# Substitutions in a minibinder against a Streptomyces DUF5133 protein

The target is a DUF5133 domain-containing protein from Streptomyces.

Target sequence: MITPQPQILRALLARYADARIMQFENDTAANRSVLDDIAYTLCVTTGTCGIEEALATADDFLAGQQRAARAPRLSAPDTTPVSPTLAA

Starting binder sequence: SPAEEARRKRDIMMIIKQVMRIVMHLPEKEKRMLGKEVEALQRRLKNGESIKAVLKEAKKLFKRIQAAIAAN

Computed backbone of the complex, before any changes:
């Protein structure tokens, strides 16, 4: 529905990776709570129900954004798709 | 145990792969520079360097990646 800014997504992905390192190195309740909070934020931000899906969705979005390059006026991608005319 | 060590190596390799995907979304200059360092970490892990040593260097690299994200 609402697309996040790419910089916010990149920062969340980096924070998630850092939290995974911290929890892997030190398996504590505090480190696990941080990891879970970031995973939840990623799920909410990407509109997904699981962390693996959230990570894949974020990556796909960022890859598409690099191709489109700074297009903030096109940040509302919820337009109804039209039927393809030459779909196989 | 050897099985547990293998599992831990696989887990940290997966984390480093996620980091590479983040780096691949950075501008070309940062992507090239930081990407080489991520690849070097992967090689050190594959070549038998301890997980503890690789994690120590990974944490330093992650801080630089976060700074690169903030700069862009």
């Amino acid at each position: 529905m609402i697309t996040p800014q790419p910089q916010i997504l990149r920062a969340l992905l980096a924070r998630y990776a850092d939290a995974r390192i911290m929890q892997f190195e030190n398996d504590t309740a505090a480190n696990r709570s941080v990891l879970d909070d970031i995973a939840y934020t990623l799920c909410v931000t990407t509109g997904t129900c699981g962390i693996e899906e959230a990570l894949a969705t974020a990556d796909d979005f960022l890859a598409g954004q690099q191709r489109a390059a700074r297009a903030p006026r096109l940040s509302a991608p919820d337009t109804t798709p039209v039927s393809p005319t030459l779909a196989a | 145990s050897p099985a547990e060590e293998a599992r831990r190596k696989r887990d940290i390799m997966m984390i480093i792969k996620q980091v590479m995907r983040i780096v691949m979304h950075l501008p070309e200059k940062e992507k090239r520079m930081l990407g080489k360092e991520v690849e070097a970490l992967q090689r050190r892990l594959k070549n038998g360097e301890s997980i503890k040593a690789v994690l120590k260097e990974a944490k330093k690299l992650f801080k630089r990646i976060q700074a690169a994200i903030a700069a862009n």

All structures and binding effects described here are predicted by computation, and none has been measured in a laboratory.

## The end of binder helix 3

What does A70Y do at the tip of the binder's third helix?

Result: Predicted binding is about the same, and the starting sequence remains the working design. A70 has a backbone hydrogen bond with target Q7, whereas Y70 finds no lasting partner. Binder I69 also loses its backbone bond with Q7, and binder L55 its contact with target I21, which suggests that these interactions count for little.

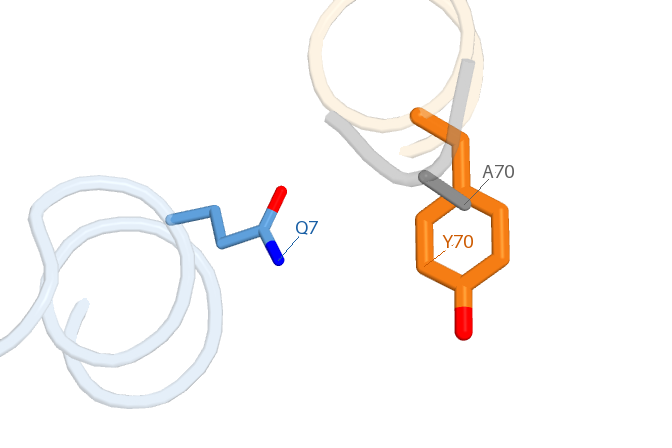
A70Y near target Q7, with the old side chain in gray, the new one in orange and target residues in blue. Throughout, dashed lines are the polar contacts of just the one model drawn; some don't hold up in repeat predictions, and the text doesn't count them.

What happens one position earlier, with I69H?

Result: The predicted effect is positive, and this mutant becomes the working design. I69 lies against target R10 and A11 and has a backbone hydrogen bond with Q7. The more polar histidine keeps only R10, and binder A70 lets go of Q7 too. On helix 1, however, binder Q18 gains contact with target A17, and binder R21 with target L55 and D59. The benefit may come from how the whole binder settles.

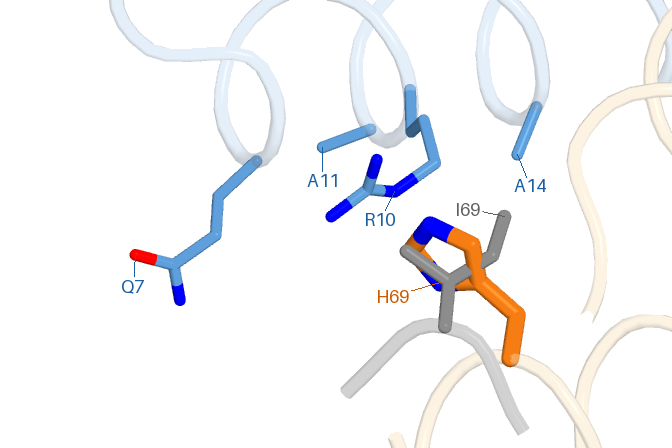
I69H with target Q7, R10, A11 and A14.

## Along binder helix 1

How does D11W, which trades a small acid for a large aromatic ring, affect the design?

Result: Predicted binding is far weaker, so D11 stays. The aspartate rests against target F24, while the tryptophan mutant cannot be placed reliably on the target. Another ring beside a phenylalanine can look attractive, but tryptophan may be too bulky for this spot.

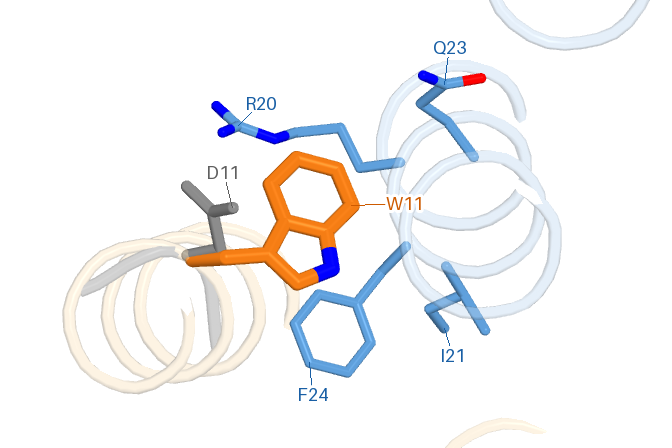
D11W laid onto the working design's pose, with target R20, I21, Q23 and F24.

What is the effect of R21Y, farther along the helix?

Result: It is predicted to diminish binding sharply, and the working design keeps R21. This arginine touches target L13, L55 and D59, donates a hydrogen bond to the L55 backbone and forms a salt bridge with D59. With tyrosine, no trustworthy bound arrangement emerges. A rigid, neutral ring probably cannot replace a flexible chain that offers both packing and a positive charge.

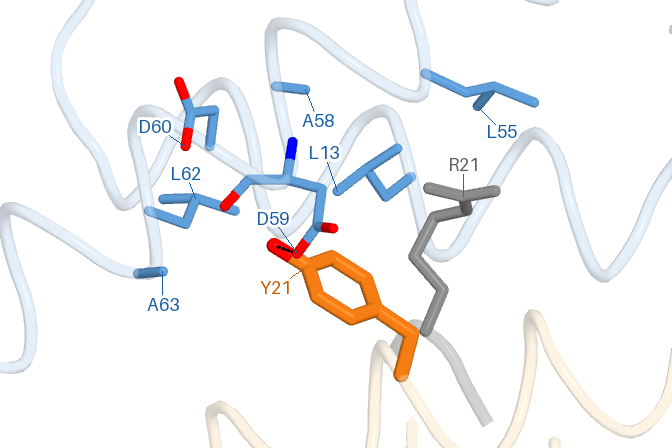
R21Y among target residues including L13, L55, D59 and L62.

How does H25N fare, a turn beyond that arginine?

Result: The predicted effect is negative, and H25 is retained. The histidine hydrogen-bonds to target D59, sits against D59 and L62, and has a backbone hydrogen bond with Q66. Asparagine touches target R10 and L62 but makes neither bond. Although an amide can form hydrogen bonds, this smaller side chain seems to lack the reach or geometry to engage D59.

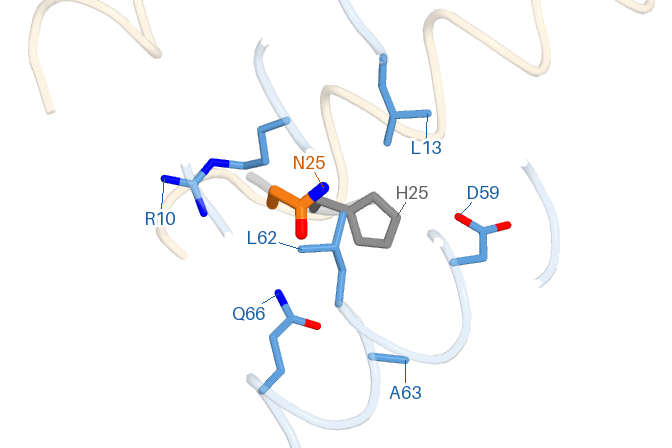
H25N with target R10, D59, L62 and Q66 among its neighbors.

What does a negative charge do at binder position 18, in Q18D?

Result: Predicted binding is weaker, so the substitution is dropped. Q18 lies across target Y16 and A17. Aspartate keeps Y16, loses A17 and gains a salt bridge with target R20. One reading is that drawing a charged group out of water at this position costs more than the new ion pair repays.

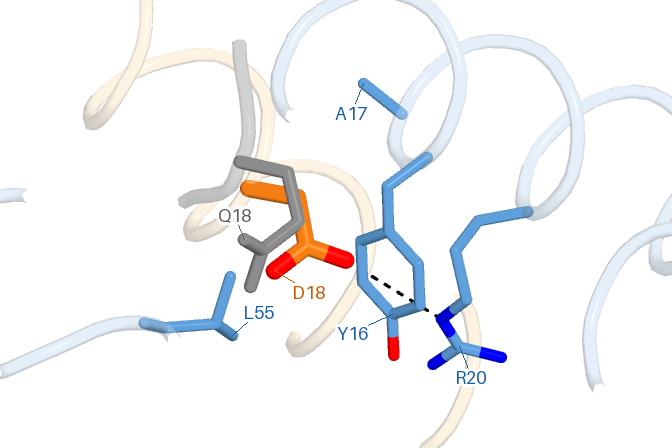
Q18D with target Y16, A17, R20 and L55.

What if aromatic side chains enter on neighboring turns, as I15Y/Q18W?

Result: The predicted effect is strongly negative, and neither substitution is kept. Binder I15 normally meets target R20, I21 and F24, while binder Q18 meets Y16 and A17. The mutant yields no dependable model of the complex. Larger rings may hold the binder away from the target helix, though the effect cannot be assigned to either substitution alone.

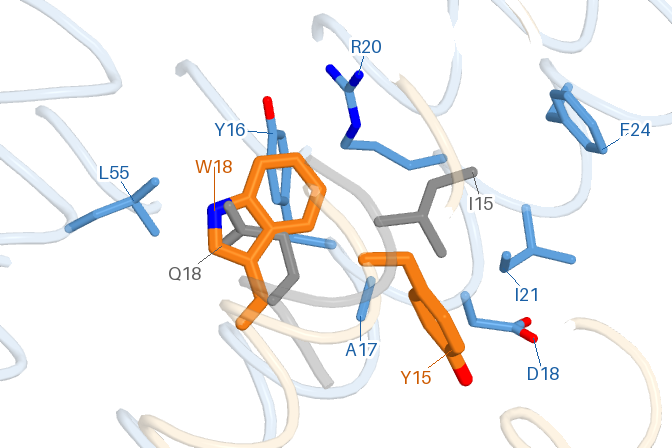
I15Y/Q18W facing target residues including Y16, A17, R20, I21 and F24.

What comes of I12L/M14D, which reshapes one nonpolar side chain and turns another into an acid?

Result: Predicted binding is far stronger, and both substitutions enter the working design. Previously, I12 only grazes target F24, and M14 only grazes target R20. Now L12 packs against F24 and D14 forms a salt bridge with R20. Binder D11 also pairs with R20, while binder L26 loses a backbone hydrogen bond with target Q66. Either closer packing or the acids around the arginine could explain the gain, and this mutant alone cannot separate them.

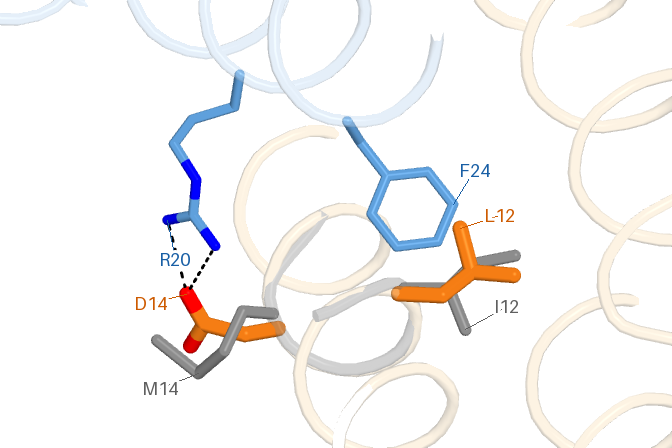
I12L/M14D beside target R20 and F24.

What happens when D14Q replaces that acid with a neutral amide?

Result: The substitution is predicted to diminish binding, so D14 stays. The salt bridge with target R20 gives way to a glancing contact. Since binder L12 is unchanged, position 14 appears to matter in its own right. Methionine and glutamine both scarcely engage R20, which points to negative charge as the useful property.

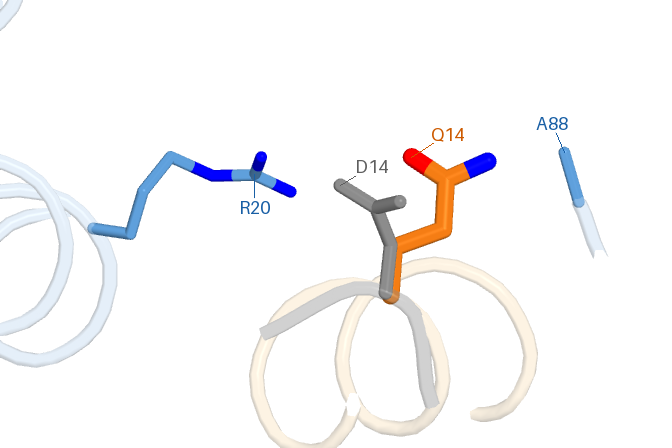
D14Q with target R20 and A88.

## The target's nonpolar strip, from L13 to F24

How does the design respond to F62K on binder helix 3?

Result: Predicted binding is much weaker, and F62 is retained. Its ring covers target A17, D18 and I21, whereas the lysine mutant's position on the target is left uncertain. Lysine could in principle pair with D18, but A17 and I21 are nonpolar. Losing a broad hydrophobic cover and putting a charge over them is the likely cost.

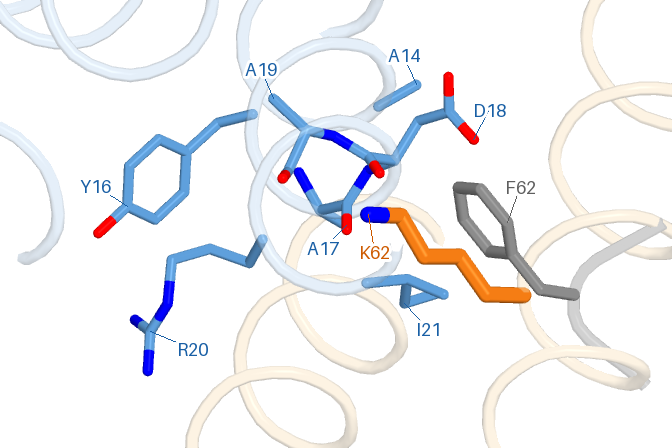
F62K laid onto the working design's pose, near target residues including A17, D18 and I21.

What does removing a single carbon do, with I22V on binder helix 1?

Result: It is predicted to boost binding, and V22 joins the working design. Isoleucine and valine both contact target L13 and A14, and elsewhere binder I15 loses its contact with target I21. These contacts do not explain the gain, although the smaller side chain may fit more comfortably between the helices.

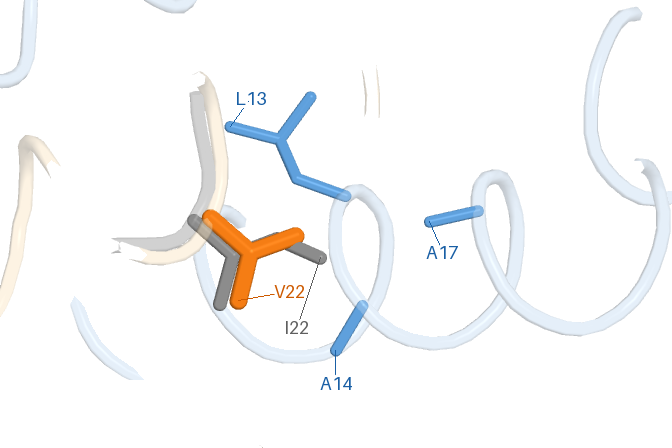
I22V opposite target L13, A14 and A17.

What about R8I, which removes a charge near the start of binder helix 1?

Result: The predicted effect is neutral, and the working design keeps R8. Both side chains lean on target F24. The ring appears to accept either arginine or a branched hydrocarbon, so positive charge at this position seems dispensable.

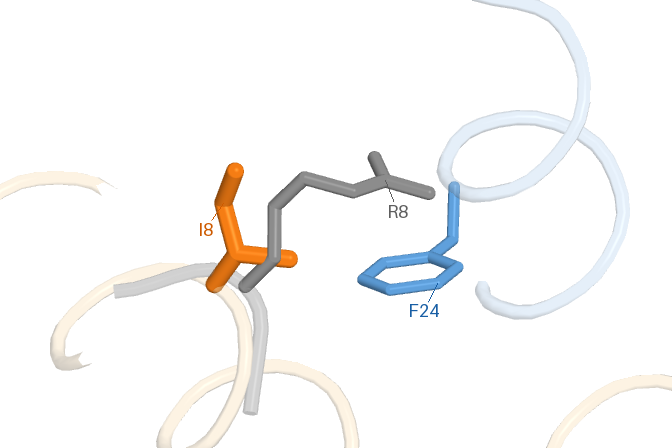
R8I next to target F24.

What happens when L12I restores the starting residue at binder position 12?

Result: Predicted binding hardly changes, and L12 stays. Isoleucine now packs against target F24, as leucine does, although the salt bridge between binder D11 and target R20 disappears. This suggests that M14D supplies most of the benefit of I12L/M14D, with the caveat that the working design has since acquired V22.

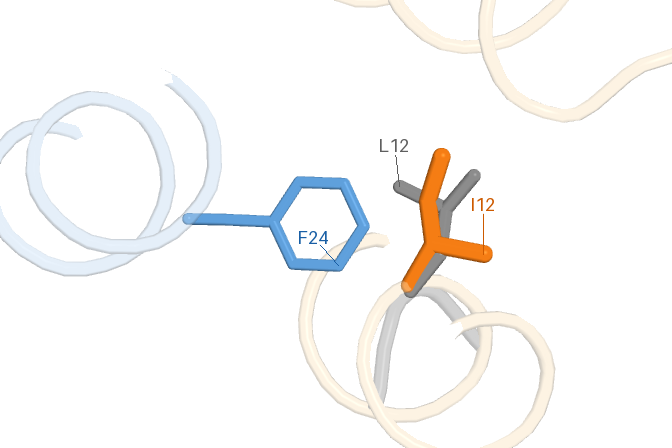
L12I alongside target F24.

How does I51K, on binder helix 3, affect the same patch?

Result: Predicted binding is essentially unchanged, so I51 remains. Isoleucine touches target F24, while lysine makes no persistent contact with the target. Binder R8 gains a hydrogen bond to the F24 backbone, which may offset the loss. It is also possible that F24 has enough other binder neighbors to make I51 expendable.

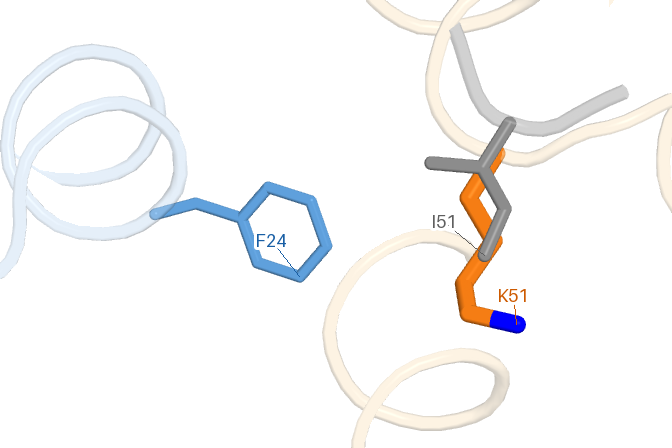
I51K shown with target F24.

## Polar side chains near target Y16 and R20

What does shortening the amide do in Q18N, on binder helix 1?

Result: There is no appreciable predicted effect, and Q18 is kept. Asparagine holds on to target Y16 but not A17, and binder R21 loses its hydrogen bond to the backbone of target L55. Aspartate is similar in size and also loses A17, so the weaker predicted binding of Q18D probably reflects charge more than length. The two mutants do, however, come from different working designs.

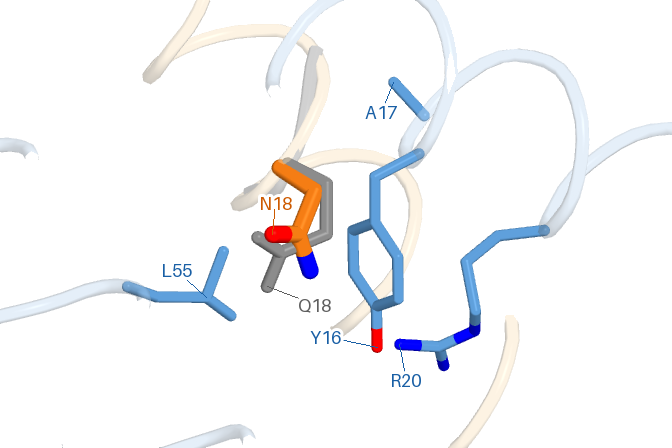
Q18N with target Y16, A17, R20 and L55.

How does a small, uncharged residue fare at binder position 11, in D11T?

Result: Predicted binding stays about level, and the working design retains D11. Threonine preserves the contact with target F24 but gives up the salt bridge with target R20. That bridge seems optional, perhaps because binder D14 already pairs with R20. The tolerance for threonine also suggests that bulk, more than lost charge, is the difficulty with D11W.

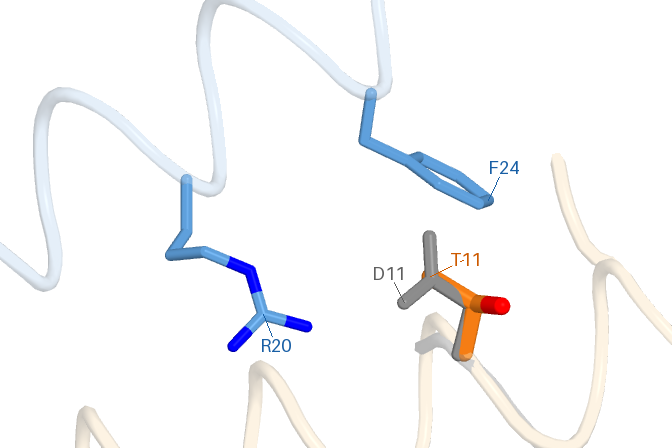
D11T near target R20 and F24.

## The whole interface

The best design of the series carries I12L/M14D/I22V/I69H. Its predicted binding is far stronger than that of the starting sequence, and its interface is modelled with confidence.

Final binder sequence: SPAEEARRKRDLMDIIKQVMRVVMHLPEKEKRMLGKEVEALQRRLKNGESIKAVLKEAKKLFKRIQAAHAAN

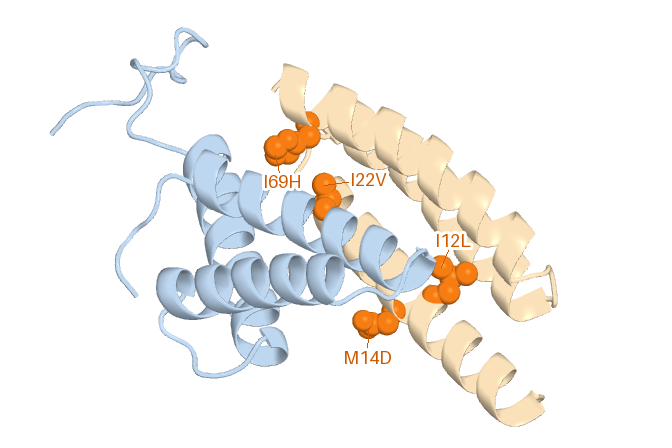
The final complex, with the target in pale blue, the binder in pale orange and the side chains that differ from the start as orange spheres.

What does this target want from a binder?

The predictions favor nonpolar cover along the target helix, with charges in specific places. On binder helix 1, that means an acid at position 14 for target R20, arginine at 21 for target D59 and its nonpolar neighbors, and histidine at 25 to hydrogen-bond with D59. A compact valine at 22 suits target L13 and A14, and a neutral amide at 18 suits target Y16. On binder helix 3, they favor phenylalanine at 62 over target A17 and I21, and histidine at 69 beside target R10. Binder I15, L55 and K59 also line the modelled interface, the last pairing with target E25, but none is varied alone.

Binder positions 8, 11, 12 and 51, around target F24, each tolerate an alternative, as does position 70. The predictions argue against tryptophan at 11, large rings at 15 and 18 together, an acid at 18, glutamine at 14, tyrosine at 21, asparagine at 25 and lysine at 62.